User: One glutamate stands out on the mRNA interferase YafO from Alteromonadales: it sits in an exposed loop, and two heavy-chain residues of an antibody Fv reach it. Here are the sequences, each chain numbered sequentially.
Target: MEVSVEFSAKLEAGIEQYEFKIKPLQADLEAYFSGIKKPHYLGKDAPFERPEGIESAEVHHLHVFIEGISCLDTWEKSKTSDSYIVYTYGYMNEDAHLVMAIIKDGAHKKCRNHSTMRDFKKIAEEFREKC
Starting design: VH: EVKLEESGGGLVQPGGSMKLSCAASGFNIYRRHFDWVRQSPEKGLEWVAEIKNIYYNYAIHYAESVKGRFTVSRDDSKSSVYLQMNSLRAEDTGIYYCSGSRMQYWGQGTLVTVSA VL: QVVLTQSPGIMSASPGEKVTITCSASSSVSKFYWFQQKPGTSPKLWIYSTSKLFSGVPARFRGSGSGTSYSLTISRMEAEDAATYYCQQHSSKTATFGGGTKLEIK

Predicted complex (target, then binder):
């Protein structure tokens, strides 16, 4: 099955402000999710474990390095940053991916917000219902 | 085309050991979960174990009937999943299936017979 | 551990008959599935998420249920539907199958 990466409509409308162009980012994520290569600015990738109940929606955060924003010392040690790509993938089609947000700065604090995480869960559940 | 193929079954005496292999092709397995399921005429389909992907630290869960005797493992670089069976009993006899991706894909099964 | 009890264990149906197979759970479950198996072959995922037909499953099949009570229905039996059907629940830690229902064509 071929890997696909979609961006939410809200995200597509604003993506240029995050110092990423959609087509190059999409291609890099497709290569990453296919297991072909991991671009050097992509780091730790893990599911969110909080808040309770988020696990079933498979909401993941992928750390990214953004020049001029991310701390290089932290990145070199752990491949972590305070910038996330927030994504989910399909329930039955695990090769289908939806990027729901790109958080340029303050990602850890933003993802502690209950309303933010509830919205990610809802979007992920809708995507996983279709896929 | 996704394919799962089990191997390693055969005849074994009670108390013996056996290792089953499941070779996967047609997809990248490192982000997928796998299950072992067995089947006998007496019990029908019986779930044996699950091994989760790397994001869940390869967490493993077992059916109570096999806990302590069976060990699941995987080698993502070899696209393979394994079931080590120890202290085998007559009731472990059956066809053993490897199943992946929320049980969408099944191998053909391999027969394990535990008999004196 | 969740126990799934299927009913009936064996049944026959003539072509065109409505068929209903039931599965009850010892406690409430959230992820519920049905599998079809024909002799000499591996099980096939048939219905997932309680009511969604897997790819290639004919539209005459329907899944329904909630909580502890689930069913698989065939609106009009066809000869190719003769098989054994298993219900299943799969939680984050364990899974269990029902005992199976052998459906025969008559």
């Amino acid at each position: 099955m071929e890997v696909s990466v979609e961006f939410s409509a809200k995200l597509e409308a604003g993506i240029e402000q995050y110092e990423f162009k959609i087509k190059p980012l999409q291609a890099d994520l497709e290569a990453y999710f296919s297991g072909i290569k991991k671009p050097h600015y992509l780091g730790k990738d893990a599911p969110f474990e909080r808040p309770e109940g988020i696990e079933s929606a498979e909401v993941h955060h992928l750390h990214v390095f953004i020049e001029g924003i991310s701390c290089l010392d932290t990145w070199e040690k752990s491949k972590t940053s305070d910038s996330y790509i927030v994504y989910t993938y399909g329930y039955m089609n695990e090769d289908a991916h939806l990027v729901m947000a790109i958080i340029k700065d303050g990602a850890h604090k933003k993802c502690r917000n209950h309303s933010t995480m509830r919205d990610f869960k809802k979007i992920a559940e809708e995507f996983r219902e279709k896929c | 085309e996704v394919k799962l193929e089990e191997s390693g079954g055969g005849l074994v005496q009670p108390g013996g050991s056996m290792k089953l292999s499941c070779a996967a092709s047609g997809f990248n397995i490192y982000r997928r979960h796998f299950d072992w399921v067995r089947q006998s005429p007496e019990k029908g389909l019986e779930w044996v174990a699950e091994i989760k992907n790397i994001y869940y630290n390869y967490a493993i869960h077992y059916a109570e009937s096999v806990k302590g005797r069976f060990t699941v493992s995987r080698d993502d670089s070899k696209s393979s999943v394994y079931l080590q069976m120890n202290s085998l009993r007559a009731e472990d006899t059956g066809i053993y299936y490897c199943s992946g991706s929320r049980m969408q894909y099944w191998g053909q099964g391999t027969l394990v017979t535990v008999s004196a | 551990q969740v126990v799934l009890t299927q009913s009936p264990g064996i049944m026959s149906a003539s072509p065109g008959e409505k068929v209903t197979i039931t599965c009850s759970a010892s406690s409430s479950v959230s992820k519920f599935y049905w599998f079809q198996q024909k002799p000499g072959t591996s099980p096939k995922l048939w219905i997932y998420s309680t009511s969604k037909l897997f790819s290639g499953v004919p539209a005459r099949f329907r899944g329904s249920g909630s909580g502890t009570s689930y069913s698989l229905t065939i609106s009009r039996m066809e000869a190719e539907d003769a098989a054994t059907y298993y219900c299943q629940q799969h939680s984050s830690k364990t899974a269990t199958f029902g005992g199976g229902t052998k459906l025969e064509i008559k």
What holds them together?

Reply: That glutamate is target E94. Heavy-chain R32 forms a salt bridge with it and with target D95, and heavy-chain S101 hydrogen-bonds to it. Nearby, heavy-chain R102 and Q104 and light-chain Y33, Y48 and F54 cover target Y91 and M92. Heavy-chain Y55 and Y56 reach target D45, P47, E58 and H60. All of this, structures and outcomes alike, comes from a structure prediction model; nobody has measured binding.

User: Trial 1 joins three edits: heavy-chain I54→K in CDR-H2, heavy-chain R102→K in CDR-H3 and light-chain K31→E in CDR-L1. How does it do?

Reply: It ranks better than the starting design in the prediction and becomes the reference. R102 hydrogen-bonded to the backbone of target Y91 and packed on Y91 and M92. K102 keeps the Y91 contacts, gives up M92 and gains a salt bridge with target E94, though it still sits near the like-charged R128. Light-chain E31 now hydrogen-bonds to Y91, where K31 made almost no contact. Residue 54 touches nothing steadily before or after. The new polar contacts may help, but the three edits can't be separated.

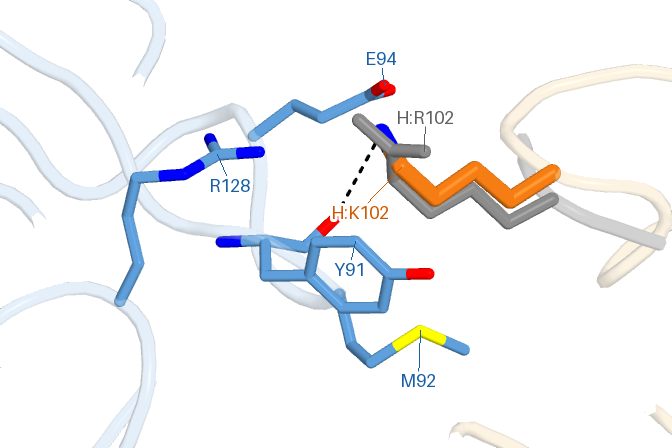
Heavy-chain R102→K, with the old side chain in gray, the new one in orange and target Y91, M92, E94 and R128 in blue. Only one of the repeated predictions is pictured each time, with dashes for its possible hydrogen bonds; the description keeps to bonds found in a majority of the models.

User: Trial 2 pairs heavy-chain Y56→F in CDR-H2 with heavy-chain K102→R in CDR-H3. What happens?

Reply: Predicted binding is weaker, so the reference stays. Y56 packed on target P47, E58 and H60 and hydrogen-bonded to E58; F56 keeps only the packing on E58. R102 regains M92 but loses the salt bridge with E94. Phenylalanine has no hydroxyl to replace the lost hydrogen bond, which may contribute, but either edit could be responsible.

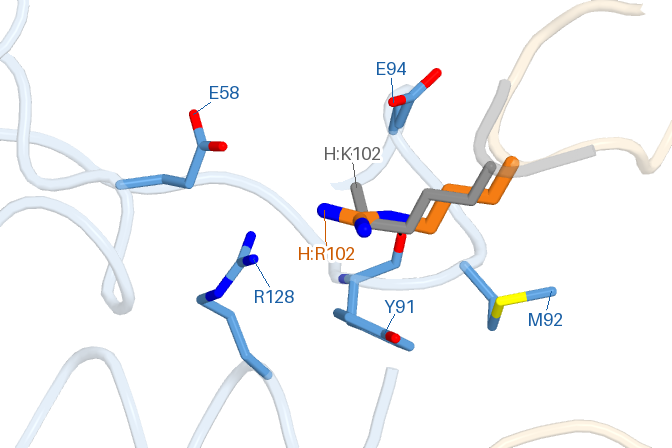
Heavy-chain K102→R beside target E58, Y91, M92, E94 and R128.

User: Trial 3 is a single edit, heavy-chain Y55→P in CDR-H2. Does proline suit that spot?

Reply: Yes, it is predicted to improve binding, and the edited design becomes the reference. Tyrosine and proline both pack on target D45, so the direct contact hardly changes. The gains lie in CDR-H1: heavy-chain Y30 now packs on and hydrogen-bonds to target Y32, and heavy-chain R31 forms a salt bridge with D45. The smaller side chain may leave more room around D45.

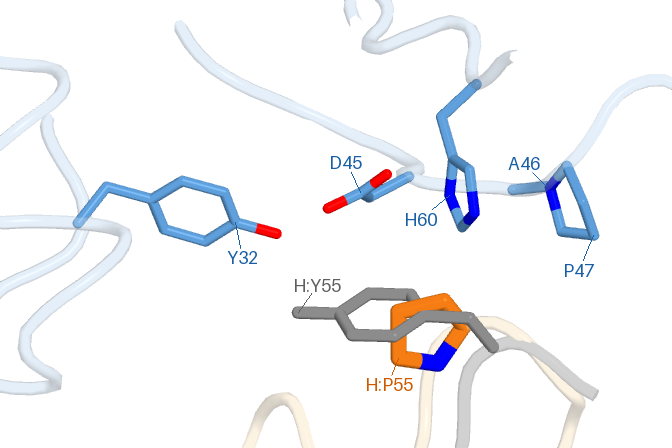
Heavy-chain Y55→P beside target Y32, D45, A46, P47 and H60.

User: Trial 4 combines heavy-chain R31→W in CDR-H1 with heavy-chain Y56→R in CDR-H2. Where does it rank?

Reply: Far worse than the reference, which stands. R31 had a salt bridge with target D45, a hydrogen bond to Y87 and packing on F33. W31 packs on target Y32, F33 and Y87 and hydrogen-bonds to the backbone of F33, but an uncharged ring cannot pair with D45, a likely cost. R56 exchanges tyrosine's hydrogen bond to E58 for a salt bridge and loses H60. The contacts of heavy-chain Y30 and P55 vanish too. The blame can't be divided between the edits.

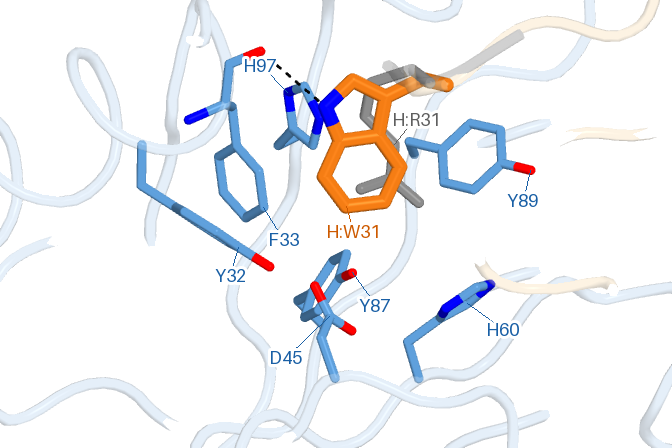
Heavy-chain R31→W beside target Y32, F33, D45, H60, Y87, Y89 and H97.

User: Trial 5 puts heavy-chain Y56→R together with heavy-chain K102→P in CDR-H3. And here?

Reply: The pair is predicted to weaken binding by a large margin, and the reference is unchanged. R56 again holds target P47 and forms a salt bridge with E58, without the packing on H60. P102 packs on target Y91 and M92 but, having no charge, loses the salt bridge with E94. That loss may matter, though the effects of the two edits remain entangled.

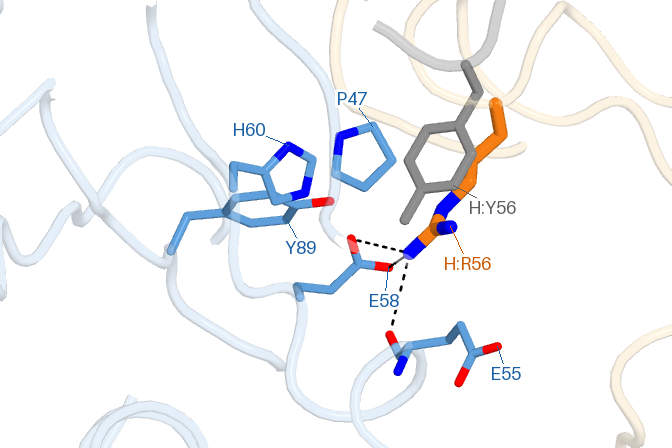
Heavy-chain Y56→R beside target P47, E55, E58, H60 and Y89.

User: Trial 6 is heavy-chain P55→N, back in CDR-H2. Does a polar side chain change anything?

Reply: It ranks about level with the reference, so P55 stays. P55 only packed on target D45, whereas N55 hydrogen-bonds to D45, H60 and Y87 and also packs on A46 and H60. Those extra contacts bring no predicted gain, and the model's structures don't show why.

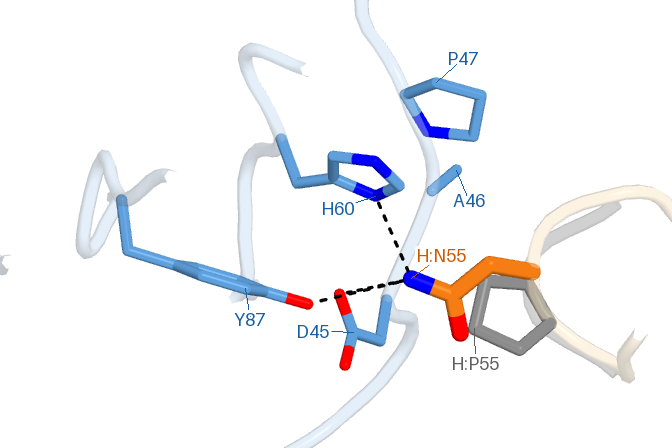
Heavy-chain P55→N beside target D45, A46, P47, H60 and Y87.

User: Trial 7 is light-chain K52→G in CDR-L2, which removes the side chain. How much does that cost?

Reply: Almost nothing: predicted binding is practically unchanged, and the reference keeps K52. The lysine formed a salt bridge with target E129, and glycine touches nothing steadily. That charge pair probably adds little here.

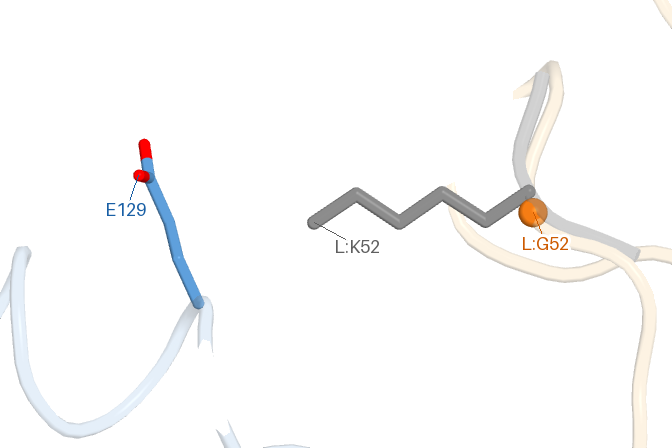
Light-chain K52→G beside target E129.

User: Trial 8 joins heavy-chain Y30→W in CDR-H1 and heavy-chain Y56→F in CDR-H2. Any difference?

Reply: None to speak of; the design comes out level in the prediction and is not carried forward. W30 trades a hydrogen bond to target Y32 for one to the backbone of F33, and packs more widely, on Y32, F33 and G35. F56 still packs on target P47 and H60 but loses its hydrogen bond to E58. Keeping an aromatic ring at 56 may be what preserves the ranking, unless the two edits offset each other.

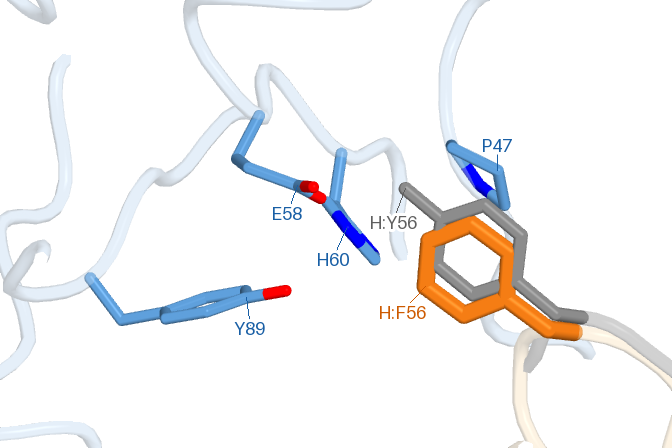
Heavy-chain Y56→F beside target P47, E58, H60 and Y89.

User: Trial 9 pairs heavy-chain K102→Y in CDR-H3 with light-chain Y48→I in the framework. What does the model say?

Reply: This design falls far behind in the prediction, leaving the reference in place. K102 packed on target Y91 and bridged to E94. Y102 packs on M92 and E94 and hydrogen-bonds to E58, but carries no charge to pair with E94. I48 keeps M92 and loses Y91. Losing both the charge and an aromatic ring may hurt, though neither edit is isolated.

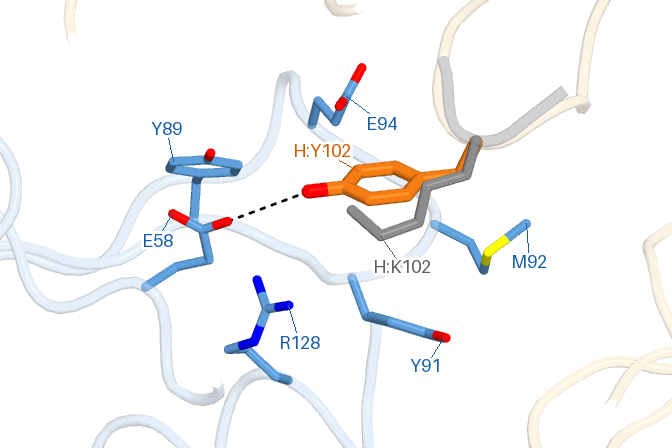
Heavy-chain K102→Y beside target E58, Y89, Y91, M92, E94 and R128.

User: Trial 10 combines heavy-chain Y30→G in CDR-H1 with heavy-chain N53→Y in CDR-H2. How do they fare?

Reply: Together they are predicted to strengthen binding, and this design becomes the reference. G30 gives up the contacts with target Y32, while Y53 hydrogen-bonds to target Y89, where N53 reached nothing steadily. Heavy-chain R31 also picks up a hydrogen bond to Y32. Tyrosine's longer side chain probably helps at 53, but the pair shares the credit.

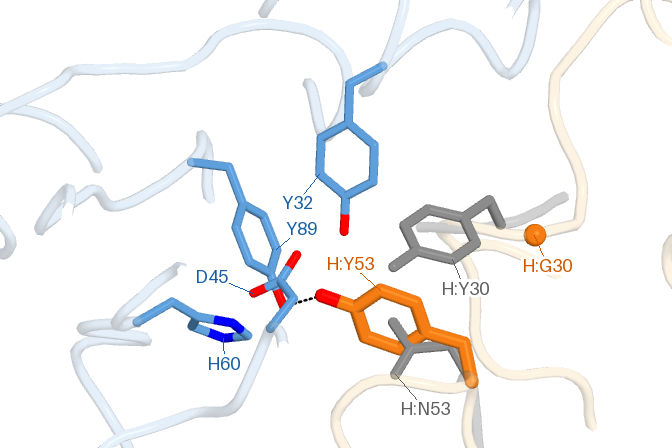
Heavy-chain Y30→G and N53→Y beside target Y32, D45, H60 and Y89.

User: Trial 11 returns to light-chain K52, this time K52→H. Is histidine any different?

Reply: Not in the ranking, which is about the same, so K52 remains in the reference. A hydrogen bond to target E129 replaces the salt bridge. As with glycine, the prediction seems barely sensitive to this position.

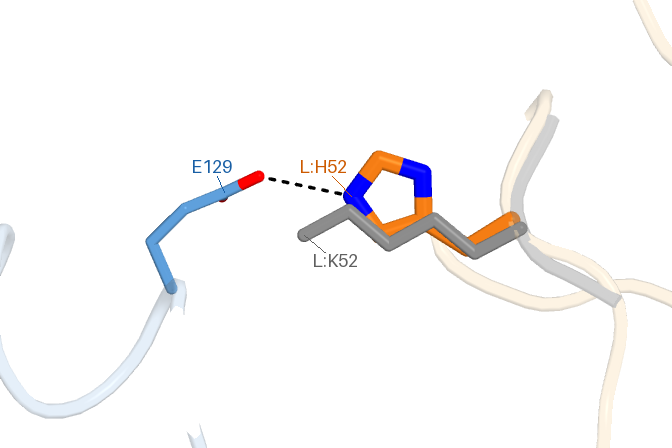
Light-chain K52→H beside target E129.

User: Trial 12 makes three heavy-chain edits: G26→L in CDR-H1, Y56→R in CDR-H2 and Y105→F in CDR-H3. What is the result?

Reply: It ranks far worse, and the reference holds. L26 makes no steady contact, and F105 packs on target M1 just as Y105 did. R56 packs on P47 and forms a salt bridge with E58, but loses tyrosine's hydrogen bond and packing there. Heavy-chain R31 also drops its hydrogen bond to target Y32. Losing the ring at 56 is a plausible cause, but not an isolated one.

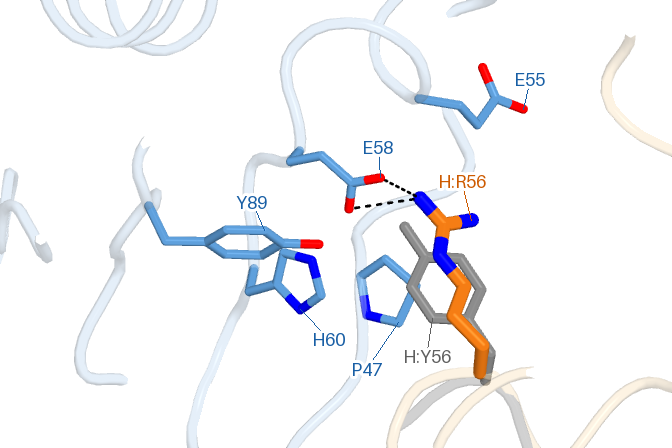
Heavy-chain Y56→R, made here with G26→L and Y105→F, beside target P47, E55, E58, H60 and Y89.

User: Trial 13 tests heavy-chain Y105→F alone. Does the hydroxyl matter?

Reply: Apparently not: predicted binding is about the same, and the reference keeps Y105. Both rings pack on target M1, a greasy partner that probably has little use for a hydroxyl. This edit is therefore an unlikely cause of the large drop in trial 12.

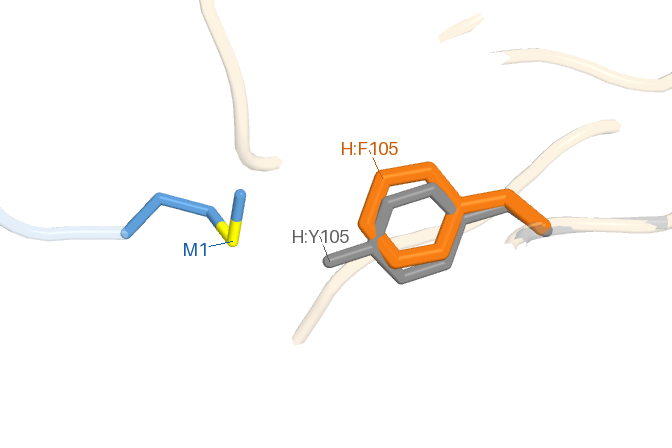
Heavy-chain Y105→F beside target M1.

User: Trial 14 is heavy-chain Y56→K alone. Can a lysine take over from the tyrosine?

Reply: Not according to the model: it is predicted to impair binding, and the reference stands. K56 packs on target P47 and gains a salt bridge with E58, but loses the hydrogen bond to E58 and the packing on it. Charge pairing seems not to make up for the lost aromatic ring.

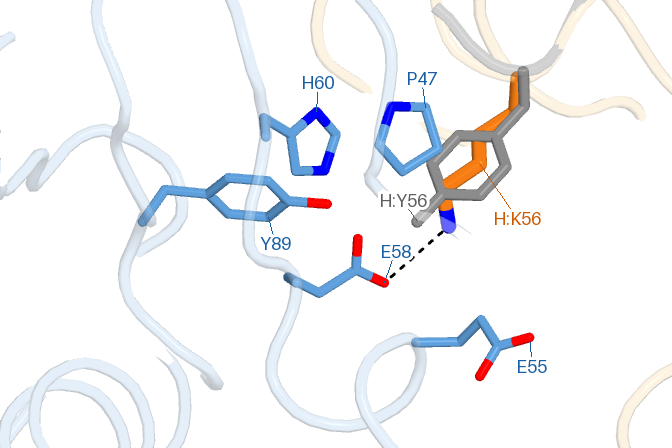
Heavy-chain Y56→K beside target P47, E55, E58, H60 and Y89.

User: Which design is best overall, and what does this target want from a binder?

Reply: The best is the design from trial 10, predicted to bind far better than the start. It carries heavy-chain Y30→G, N53→Y, Y55→P, I54→K and R102→K, plus light-chain K31→E.
Final design: VH: EVKLEESGGGLVQPGGSMKLSCAASGFNIGRRHFDWVRQSPEKGLEWVAEIKYKPYNYAIHYAESVKGRFTVSRDDSKSSVYLQMNSLRAEDTGIYYCSGSKMQYWGQGTLVTVSA VL: QVVLTQSPGIMSASPGEKVTITCSASSSVSEFYWFQQKPGTSPKLWIYSTSKLFSGVPARFRGSGSGTSYSLTISRMEAEDAATYYCQQHSSKTATFGGGTKLEIK

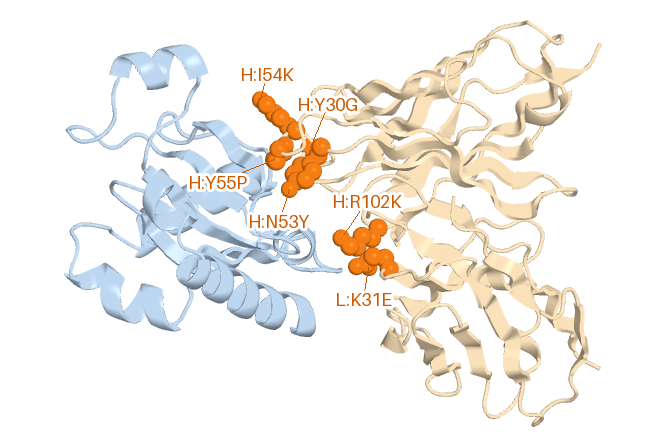
The whole final complex, target pale blue and binder pale orange, with the side chains that differ from the start as orange spheres.

The predictions favor an aromatic residue at heavy-chain 56, against target P47 and E58. Lysine alone ranks worse there, and all three designs with arginine rank far worse, though always alongside other edits. Phenylalanine held level in one pair and lost in another, so tyrosine is the safer choice. At heavy-chain 55, compact proline or asparagine is favored over tyrosine.

Around the acidic loop, they favor a positive charge at heavy-chain 102, facing E94. Lysine looks preferable to arginine, and proline and tyrosine both appeared in much weaker designs, but no trial isolates the position. Heavy-chain R31, paired with D45, is worth keeping on similarly shared evidence. Heavy-chain R32, S101 and Q104 and light-chain Y33 and F54 also hold this surface in the model, but were never varied.

Heavy-chain Y53 and light-chain E31 add hydrogen bonds in designs that improved, each alongside other edits. Heavy-chain 105 needs only an aromatic ring over M1, as far as tested, and light-chain 52 tolerates lysine, histidine or glycine. Above all, avoid trading the ring at heavy-chain 56 for a basic side chain just because E58 is near: a new salt bridge is no guarantee of stronger predicted binding.